Scientist: The target is phosphoribosyl-AMP cyclohydrolase from Nitratidesulfovibrio vulgaris, possibly just one domain of it. The site is a largely helical patch with neighbouring loops and strands, and the binder is an antibody Fv.

Target: MTAFVPDFGKAGGLVPAIAQDADTGEVLMMAWMNAEAFEMTLKTGEAHYFSRSRGRLWHKGGTSGHTQHIRAVRLDCDSDTILLLVEQRGGAACHEGYRSCFYREMKDGEVSICSPKVFDPKEVYK

Starting design: VH: EVQLVQSGAEVKKPGSSVKVSCKASGGTVSSRMASWVRQAPGQGLEWMGVIYLIVDATNYAQKFQGRVTITADESTSTAYMELSSLRSEDTAVYYCARYVRNPKHDNYEYWGQGTLVTVSS VL: NFMLTQPHSVSESPGKTVTISCTRSSGGIGSMPVQWYQQRPGSAPTTVIYENDERPSGVPDRFSGSIDSSSNSASLTISGLKTEDEADYYCQSGDDLGLSYVFGGGTKLTVL

Computed backbone of the complex, before any changes:
Amino acid sequence: MTAFVPDFGKAGGLVPAIAQDADTGEVLMMAWMNAEAFEMTLKTGEAHYFSRSRGRLWHKGGTSGHTQHIRAVRLDCDSDTILLLVEQRGGAACHEGYRSCFYREMKDGEVSICSPKVFDPKEVYK
Amino acid sequence: EVQLVQSGAEVKKPGSSVKVSCKASGGTVSSRMASWVRQAPGQGLEWMGVIYLIVDATNYAQKFQGRVTITADESTSTAYMELSSLRSEDTAVYYCARYVRNPKHDNYEYWGQGTLVTVSS
Amino acid sequence: NFMLTQPHSVSESPGKTVTISCTRSSGGIGSMPVQWYQQRPGSAPTTVIYENDERPSGVPDRFSGSIDSSSNSASLTISGLKTEDEADYYCQSGDDLGLSYVFGGGTKLTVL
């Protein structure tokens, strides 16, 4: 790990982290990590983030079972962005039930849904 | 129930090496890391290093850099620590500590029973 | 990096309350979670507090943990002290990179 250190100092202890489908290359979501979230991700092999709205560690999918199993961790060229190559359990990364949190697309002057809806949030989150 | 079982006590001569094992067993829990900590007689806990299996990477305390090697075998749930160029001051109890995740239980570190390594002429 | 400083020893009578401090030398105590380990003579350490204030199953609720940003410290508090609580206690935190551990020097608790 000697050369693989995220630069948590640049943004007040936080580094953006992108989750990408390890098989398809689809970008699933982006969130933030602090050093604790990074440590927990390495320790468990499951993605953990820092929830800015709750001010605490967030085990992605810990309640729903839709966890993100890590296949690889990459850093960008100046070590201030983390890329997680993941296996997304439960089929969806998005709280709204879509495969990707990037499920709305504006293209050619139109907005459309561009990611499949895998579950109904009402069935999972009450 | 999760158990961490370590290999038995060893007596070693100065300049030799020791390799201690730590097997995780019990339940359905899988550990993705192992940390090694030692305790000299009458002294506190001293962190030696860690292995993270998801990226197959190690980090060692500066004091042990160049003398310690931590490895793991996922197929047997066993972690290993090898310390080389042993000196009398390496006489200590060596512990493994492993984070074990269980969705229905607490998520904290479990400790092995310890392995006494005695280095004497 | 940083050090965690604990008193060398503390003592208190059965039934009373004891607090063991763990002071961080640099950076904020809240930047990484603090664990507490109990080690009885001749035995391996066991976790009594993790993530600052969480108790493992089987640890009595008379054990509690806290952190205090103003003193930059963590505390282990044991109320209703029992003779079986006589042990060494260590605090521990991860470094600010999440890659290594830092242990406190340990505190010997004597129950008189």
């Amino acid at each position: 790990m000697t050369a693989f250190v995220p630069d948590f100092g640049k943004a007040g202890g936080l580094v953006p982290a992108i989750a990408q489908d390890a098989d398809t290359g689809e970008v699933l979501m982006m969130a933030w990590m602090n050093a604790e979230a990074f440590e927990m991700t390495l320790k468990t092999g499951e993605a953990h983030y820092f929830s800015r709205s709750r001010g605490r560690l967030w085990h992605k999918g810990g309640t729903s079972g839709h966890t993100q199993h890590i296949r690889a961790v990459r850093l960008d060229c100046d070590s201030d962005t983390i890329l997680l190559l993941v296996e997304q359990r439960g089929g969806a990364a998005c709280h709204e039930g879509y495969r990707s949190c990037f499920y709305r697309e504006m293209k050619d002057g139109e907005v459309s849904i561009c990611s499949p809806k895998v579950f109904d949030p009402k069935e999972v989150y009450k | 129930e999760v158990q961490l079982v370590q290999s038995g006590a060893e007596v070693k001569k100065p300049g030799s090496s020791v390799k201690v094992s730590c097997k995780a067993s019990g339940g359905t829990v899988s550990s993705r890391m192992a940390s090694w900590v030692r305790q000299a007689p009458g002294q506190g806990l001293e962190w030696m290093g860690v292995i993270y299996l998801i990226v197959d990477a190690t980090n060692y305390a500066q004091k042990f850099q160049g003398r310690v090697t931590i490895t793991a075998d996922e197929s047997t749930s066993t972690a290993y620590m090898e310390l080389s160029s042993l000196r009398s001051e390496d006489t200590a109890v060596y512990y493994c500590a492993r984070y074990v995740r269980n969705p229905k239980h607490d998520n904290y570190e479990y400790w092995g029973q310890g392995t006494l390594v005695t280095v004497s002429s | 990096n940083f050090m965690l400083t604990q008193p060398h020893s503390v003592s208190e009578s059965p039934g009373k309350t004891v607090t063991i401090s763990c002071t961080r030398s640099s950076g904020g105590i809240g930047s990484m979670p603090v664990q507490w380990y109990q080690q009885r003579p001749g035995s391996a350490p066991t976790t009594v507090i993790y993530e600052n204030d969480e108790r493992p199953s089987g640890v009595p609720d008379r054990f509690s943990g806290s952190i205090d940003s103003s003193s930059n410290s963590a505390s282990l508090t044991i109320s209703g002290l029992k003779t079986e609580d006589e042990a060494d206690y260590y605090c521990q935190s991860g470094d600010d990179l999440g890659l290594s551990y830092v242990f406190g020097g340990g505190t010997k608790l004597t129950v008189l």

Colleague: Every structure and every effect on binding here is computed from a predicted complex, and none is measured. Numbering is sequential along each chain. Binder residues carry VH or VL, and the rest belong to the target.

Scientist: VH Val55 rests on target Val73, and VL Leu99 on Val5. What happens with VH Val55→Leu and VL Leu99→Val?

Colleague: Predicted affinity is about the same, so the start remains the parent sequence. VH Leu55 still meets Val73, while VL Val99 meets Phe38 instead of Val5. These look like even trades of hydrophobic contact.

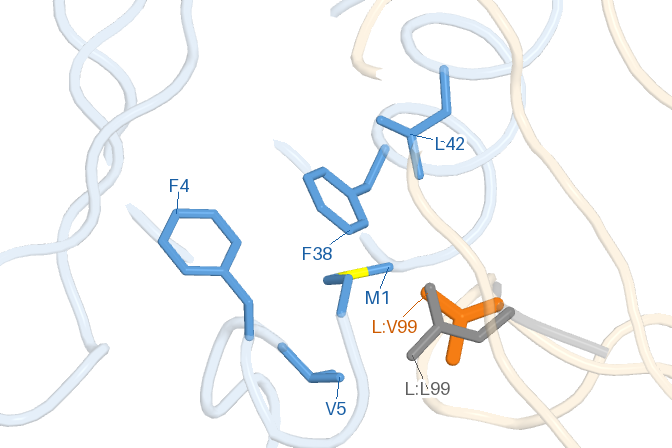
VL Leu99→Val, with the old side chain gray, the new one orange, and target residues including Val5 and Phe38 blue. Only one of the repeated predictions is pictured each time, with dashes for its possible hydrogen bonds; the description keeps to bonds found in a majority of the models.

Scientist: VH Glu109 forms a salt bridge with Lys43, and VL Asp96 grazes Phe8 and Ala35. What about VH Glu109→Asp with VL Asp96→Met?

Colleague: The modelled interface holds level, and neither edit is kept. VL Met96 lies against Ala35, Phe38 and Glu39, but the shorter VH Asp109 hardly reaches Lys43, which also loses its hydrogen bond from VL Tyr101. The gains and losses may cancel.

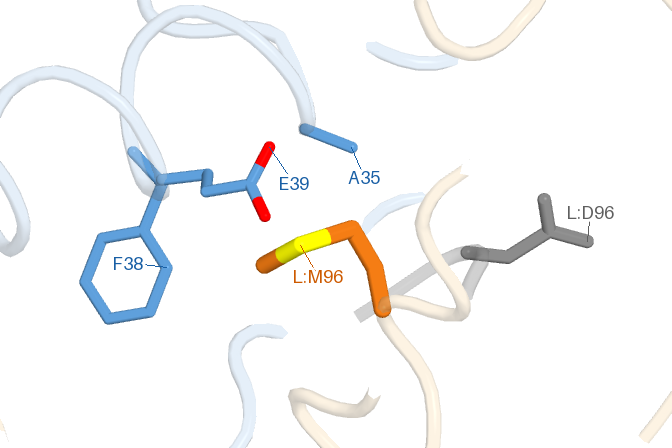
VL Asp96→Met beside target Ala35, Phe38 and Glu39, with the old binder laid onto the new pose.

Scientist: Take VH Ile54→Leu and VH Thr58→Phe. The isoleucine sits against Leu42, Gly45 and Ile70, and the threonine brushes Met1.

Colleague: Predicted binding hardly changes, so the parent sequence stays. VH Leu54 keeps the same partners. VH Phe58 contacts Met1 and Thr2 and makes a backbone hydrogen bond with Ala3, but VH Tyr99 and VH Arg101 lose their packing against Thr44, perhaps offsetting that.

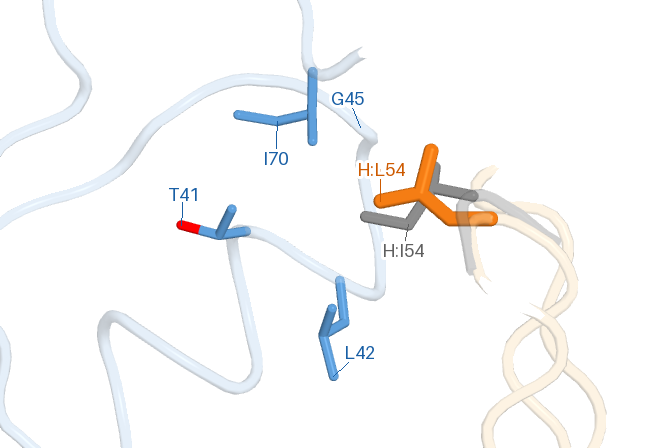
VH Ile54→Leu among target Thr41, Leu42, Gly45 and Ile70.

Scientist: And VH Ile54→Arg, in that same patch, with VH Arg101→Ser? VH Arg101 contacts Thr44, forms a salt bridge with Glu46 and hydrogen-bonds to His59.

Colleague: Predicted binding is far weaker, and both edits are dropped. The binder cannot be placed reliably, so there are no contacts to read. Putting charge into a hydrophobic patch and removing a salt bridge could each be costly.

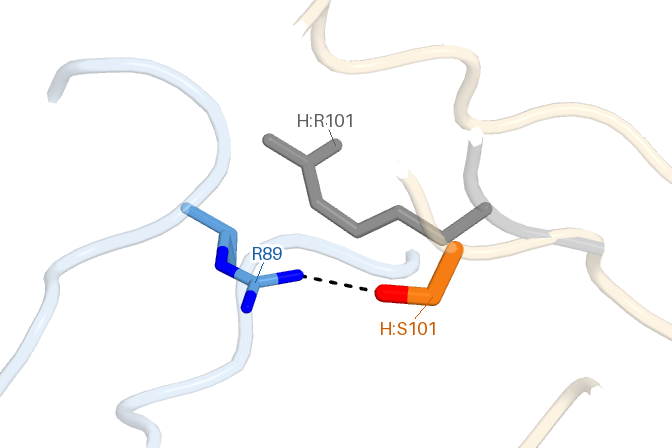
VH Arg101→Ser with target Arg89, the old binder laid onto the new pose.

Scientist: VL Gly98 only skims Ala35 and Glu39. How does VL Gly98→Met fare alongside VL Leu99→Val, at the Val5 contact?

Colleague: It is slightly inferior by the score and is set aside. VL Met98 reaches Met1, Ala35, Phe38 and Glu39, while VL Val99 scarcely meets Val5. The salt bridges from VH Arg101 to Glu46 and VH Glu109 to Lys43 disappear, which may outweigh the added packing.

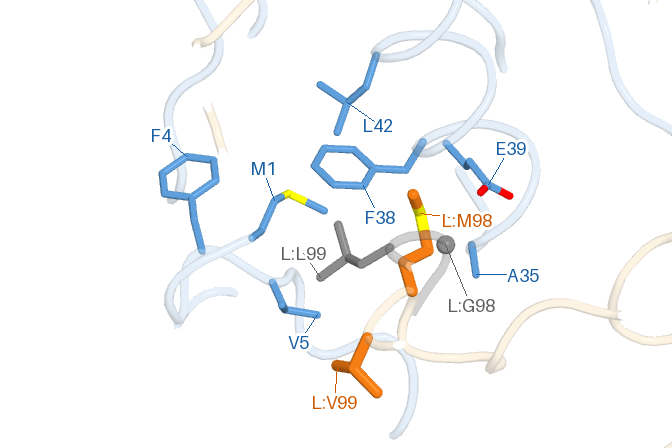
VL Gly98→Met and VL Leu99→Val near target Met1, Val5, Ala35, Phe38 and Glu39.

Scientist: Suppose VH Ile54→Leu, by Leu42 and Ile70, comes with VL Gly98→Leu, by Ala35 and Glu39.

Colleague: Predicted affinity increases, and this variant becomes the parent sequence. VH Leu54 keeps its partners and VL Leu98 merely brushes Val5, so their own contacts explain little. The benefit may be indirect: VH Arg32 gains a hydrogen bond to the Thr44 backbone, and VH Tyr52 gains one to Glu39.

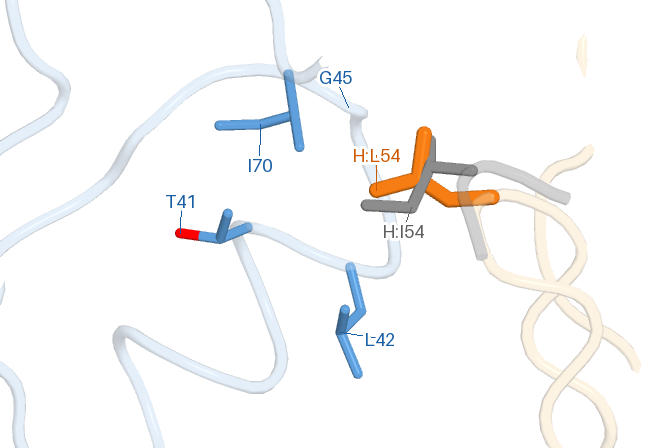
VH Ile54→Leu with target Thr41, Leu42, Gly45 and Ile70.

Scientist: VH Met33 and VH Tyr99 both lean on Lys43. What do VH Met33→Tyr and VH Tyr99→Trp do?

Colleague: The modelled interface deteriorates, so neither carries forward. Both new rings contact Lys43, and the tryptophan adds Met40, but VH Arg32 loses its hold on Lys43 and Thr44. The extra bulk may crowd it out.

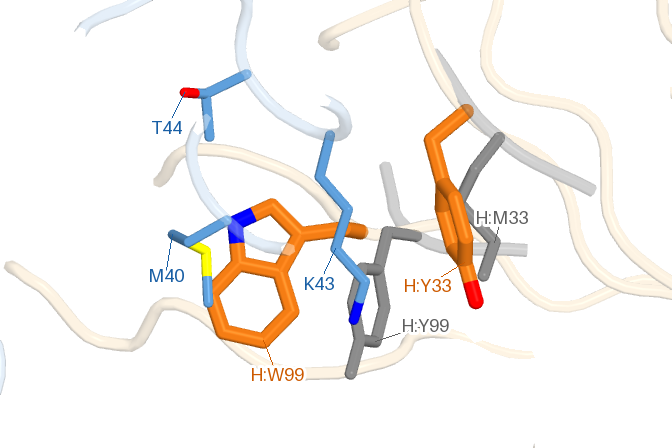
VH Met33→Tyr and VH Tyr99→Trp around target Met40, Lys43 and Thr44.

Scientist: What about VL Met32→Arg and VL Asp96→Glu? The methionine lies on Ala35 and Glu36, and the aspartate grazes Phe8 and Ala35.

Colleague: Predicted binding is stronger, and both edits join the parent sequence. VL Arg32 contacts Glu36 and forms a salt bridge with Glu39, while VL Glu96 only skims Ala35. VL Leu97 also settles on Phe8 and Gly9, and VL Tyr101 hydrogen-bonds to Glu39. A positive charge plausibly suits this acidic stretch of helix, though neither edit appears alone.

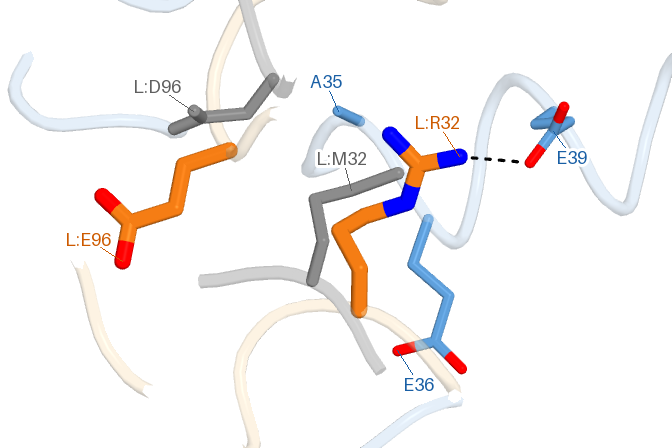
VL Met32→Arg and VL Asp96→Glu by target Ala35, Glu36 and Glu39.

Scientist: VL Leu97 now covers Phe8 and Gly9, and VL Leu99 covers Val5 and Phe38. How about VL Leu97→Thr with VL Leu99→Trp?

Colleague: Predicted affinity decreases sharply, and the parent sequence stands. The pose shifts: VL Trp99 contacts Met1, Thr2, Phe4 and Leu42 and hydrogen-bonds to the target backbone, while VL Thr97 just grazes Thr2 and Val5. VH Tyr52 loses Glu39. Either the bulky ring or the lost packing on Phe8 could be responsible.

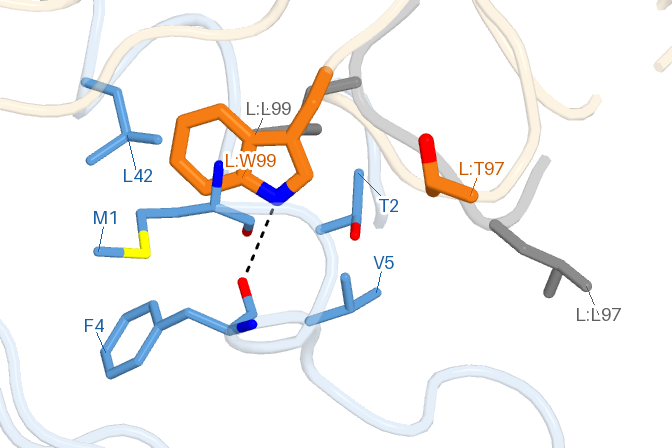
VL Leu97→Thr and VL Leu99→Trp near target Met1, Thr2, Phe4, Val5 and Leu42, with the old binder laid onto the new pose.

Scientist: And VH Arg101→Lys, at the Glu46 salt bridge, with VL Leu97→Ser, at Phe8 and Gly9?

Colleague: That variant is far inferior by the score and is discarded. VH Lys101 keeps the bridge, but VL Ser97 makes only glancing contact with Ala3 and Val5, the pose shifts, and VH Tyr52 again loses Glu39. A small polar residue at VL position 97 is the shared suspect.

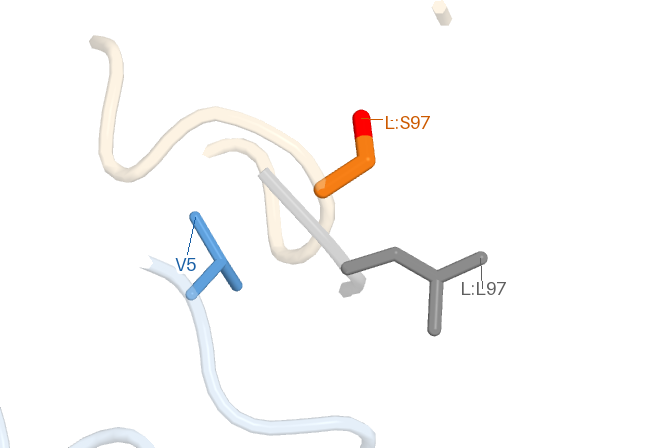
VL Leu97→Ser near target Val5, with the old binder laid onto the new pose.

Scientist: What if VL Leu97→Tyr, at Phe8 and Gly9, accompanies VL Leu99→Val, at Val5 and Phe38?

Colleague: Predicted binding is essentially unchanged, and the leucines stay. VL Tyr97 still covers Phe8 and Gly9, while VL Val99 has no lasting contact. This suggests that a large side chain matters more at VL position 97 than at 99.

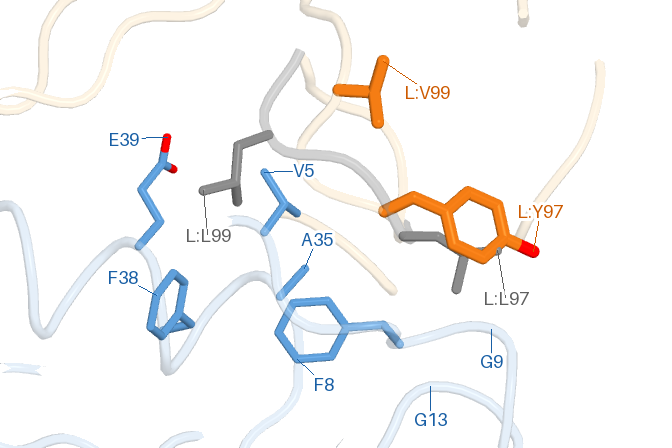
VL Leu97→Tyr and VL Leu99→Val with target residues including Val5, Phe8, Gly9 and Phe38.

Scientist: VL Gly28 has no consistent target partner, and VL Pro33 rests on Glu36. What comes of VL Gly28→Asn and VL Pro33→Tyr?

Colleague: The modelled interface improves, giving a new parent sequence. VL Tyr33 spans Glu36, Met40 and Leu57, and its backbone hydrogen-bonds to Glu36. Proline lacks the amide hydrogen to donate such a bond. VL Asn28 finds no stable partner, so the tyrosine is the likelier contributor.

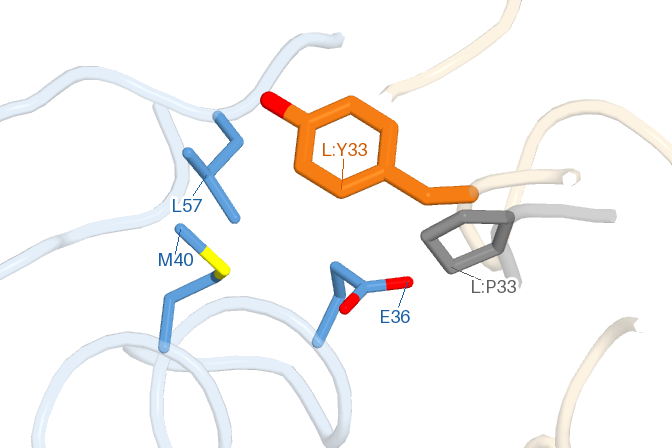
VL Pro33→Tyr beside target Glu36, Met40 and Leu57.

Scientist: Consider VH Arg101→Lys with VH Tyr108→His. The arginine contacts Thr44 and pairs with Glu46, and the tyrosine has no regular target contact.

Colleague: Predicted affinity holds steady, and neither edit is adopted. VH Lys101 retains the salt bridge without the Thr44 contact, and VH His108 stays uninvolved. Positive charge seems sufficient here, which points further to VL Ser97 as the cause of the earlier drop.

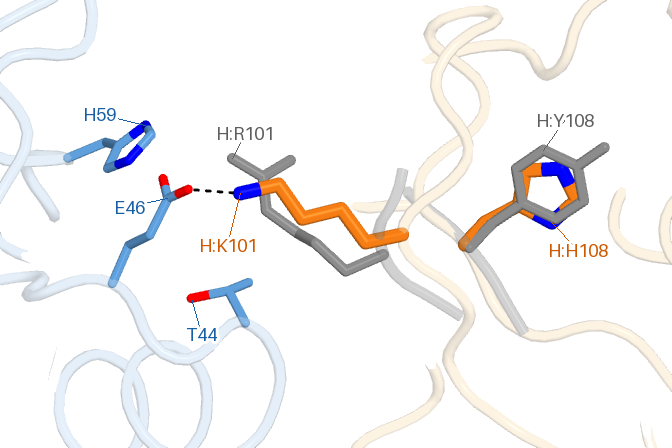
VH Arg101→Lys and VH Tyr108→His with target Thr44, Glu46 and His59.

Scientist: What about VL Tyr33→Pro and VL Tyr101→Arg? The first tyrosine spans Glu36, Met40 and Leu57, and the second hydrogen-bonds to Glu39 and Lys43.

Colleague: Predicted binding is much weaker, so both tyrosines remain. VL Pro33 touches only Glu36, without the backbone bond. VL Arg101 forms a salt bridge with Glu39 but gives up Lys43. The new charge pair apparently cannot cover these combined losses.

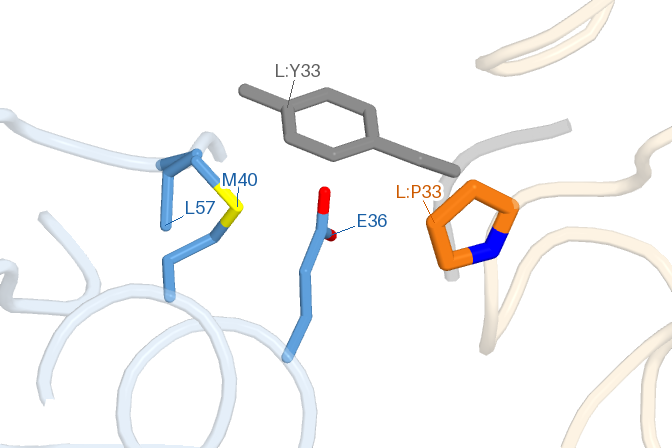
VL Tyr33→Pro beside target Glu36, Met40 and Leu57.

Scientist: Which variant ranks highest overall?

Colleague: The one carrying VH Ile54→Leu with VL Gly28→Asn, VL Met32→Arg, VL Pro33→Tyr, VL Asp96→Glu and VL Gly98→Leu. Its predicted binding is far stronger than the start's, and its interface is modelled with confidence.

Its sequence: VH: EVQLVQSGAEVKKPGSSVKVSCKASGGTVSSRMASWVRQAPGQGLEWMGVIYLLVDATNYAQKFQGRVTITADESTSTAYMELSSLRSEDTAVYYCARYVRNPKHDNYEYWGQGTLVTVSS VL: NFMLTQPHSVSESPGKTVTISCTRSSGNIGSRYVQWYQQRPGSAPTTVIYENDERPSGVPDRFSGSIDSSSNSASLTISGLKTEDEADYYCQSGDELLLSYVFGGGTKLTVL

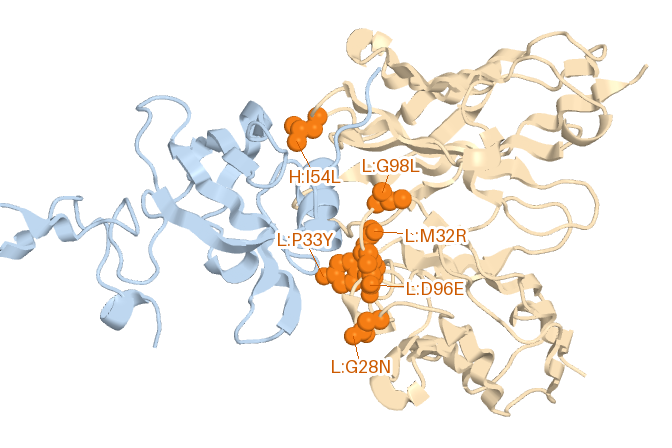
The whole final complex, with the target pale blue, the binder pale orange, and side chains that differ from the start as orange spheres.

Scientist: So what does this target want from a binder?

Colleague: The edits come in pairs, so individual roles are inferred. Along the target helix, the predictions favor a positive side chain at VL 32 for Glu36 and Glu39, tyrosine at VL 33 reaching Met40 and Leu57, and hydrogen-bonding tyrosines at VH 52 and VL 101 around Glu39. On the flanks they favor an aliphatic residue at VH 54 against Leu42 and Ile70, arginine or lysine at VH 101 for Glu46, and leucine or tyrosine at VL 97 over Phe8.

They disfavor variants with small polar residues at VL 97, tryptophan at VL 99, larger rings at both VH 33 and VH 99, arginine at VH 54 with serine at VH 101, or proline at VL 33 with arginine at VL 101. Extra contact with the target's N-terminal tip brings no predicted gain when contacts along the helix are lost with it.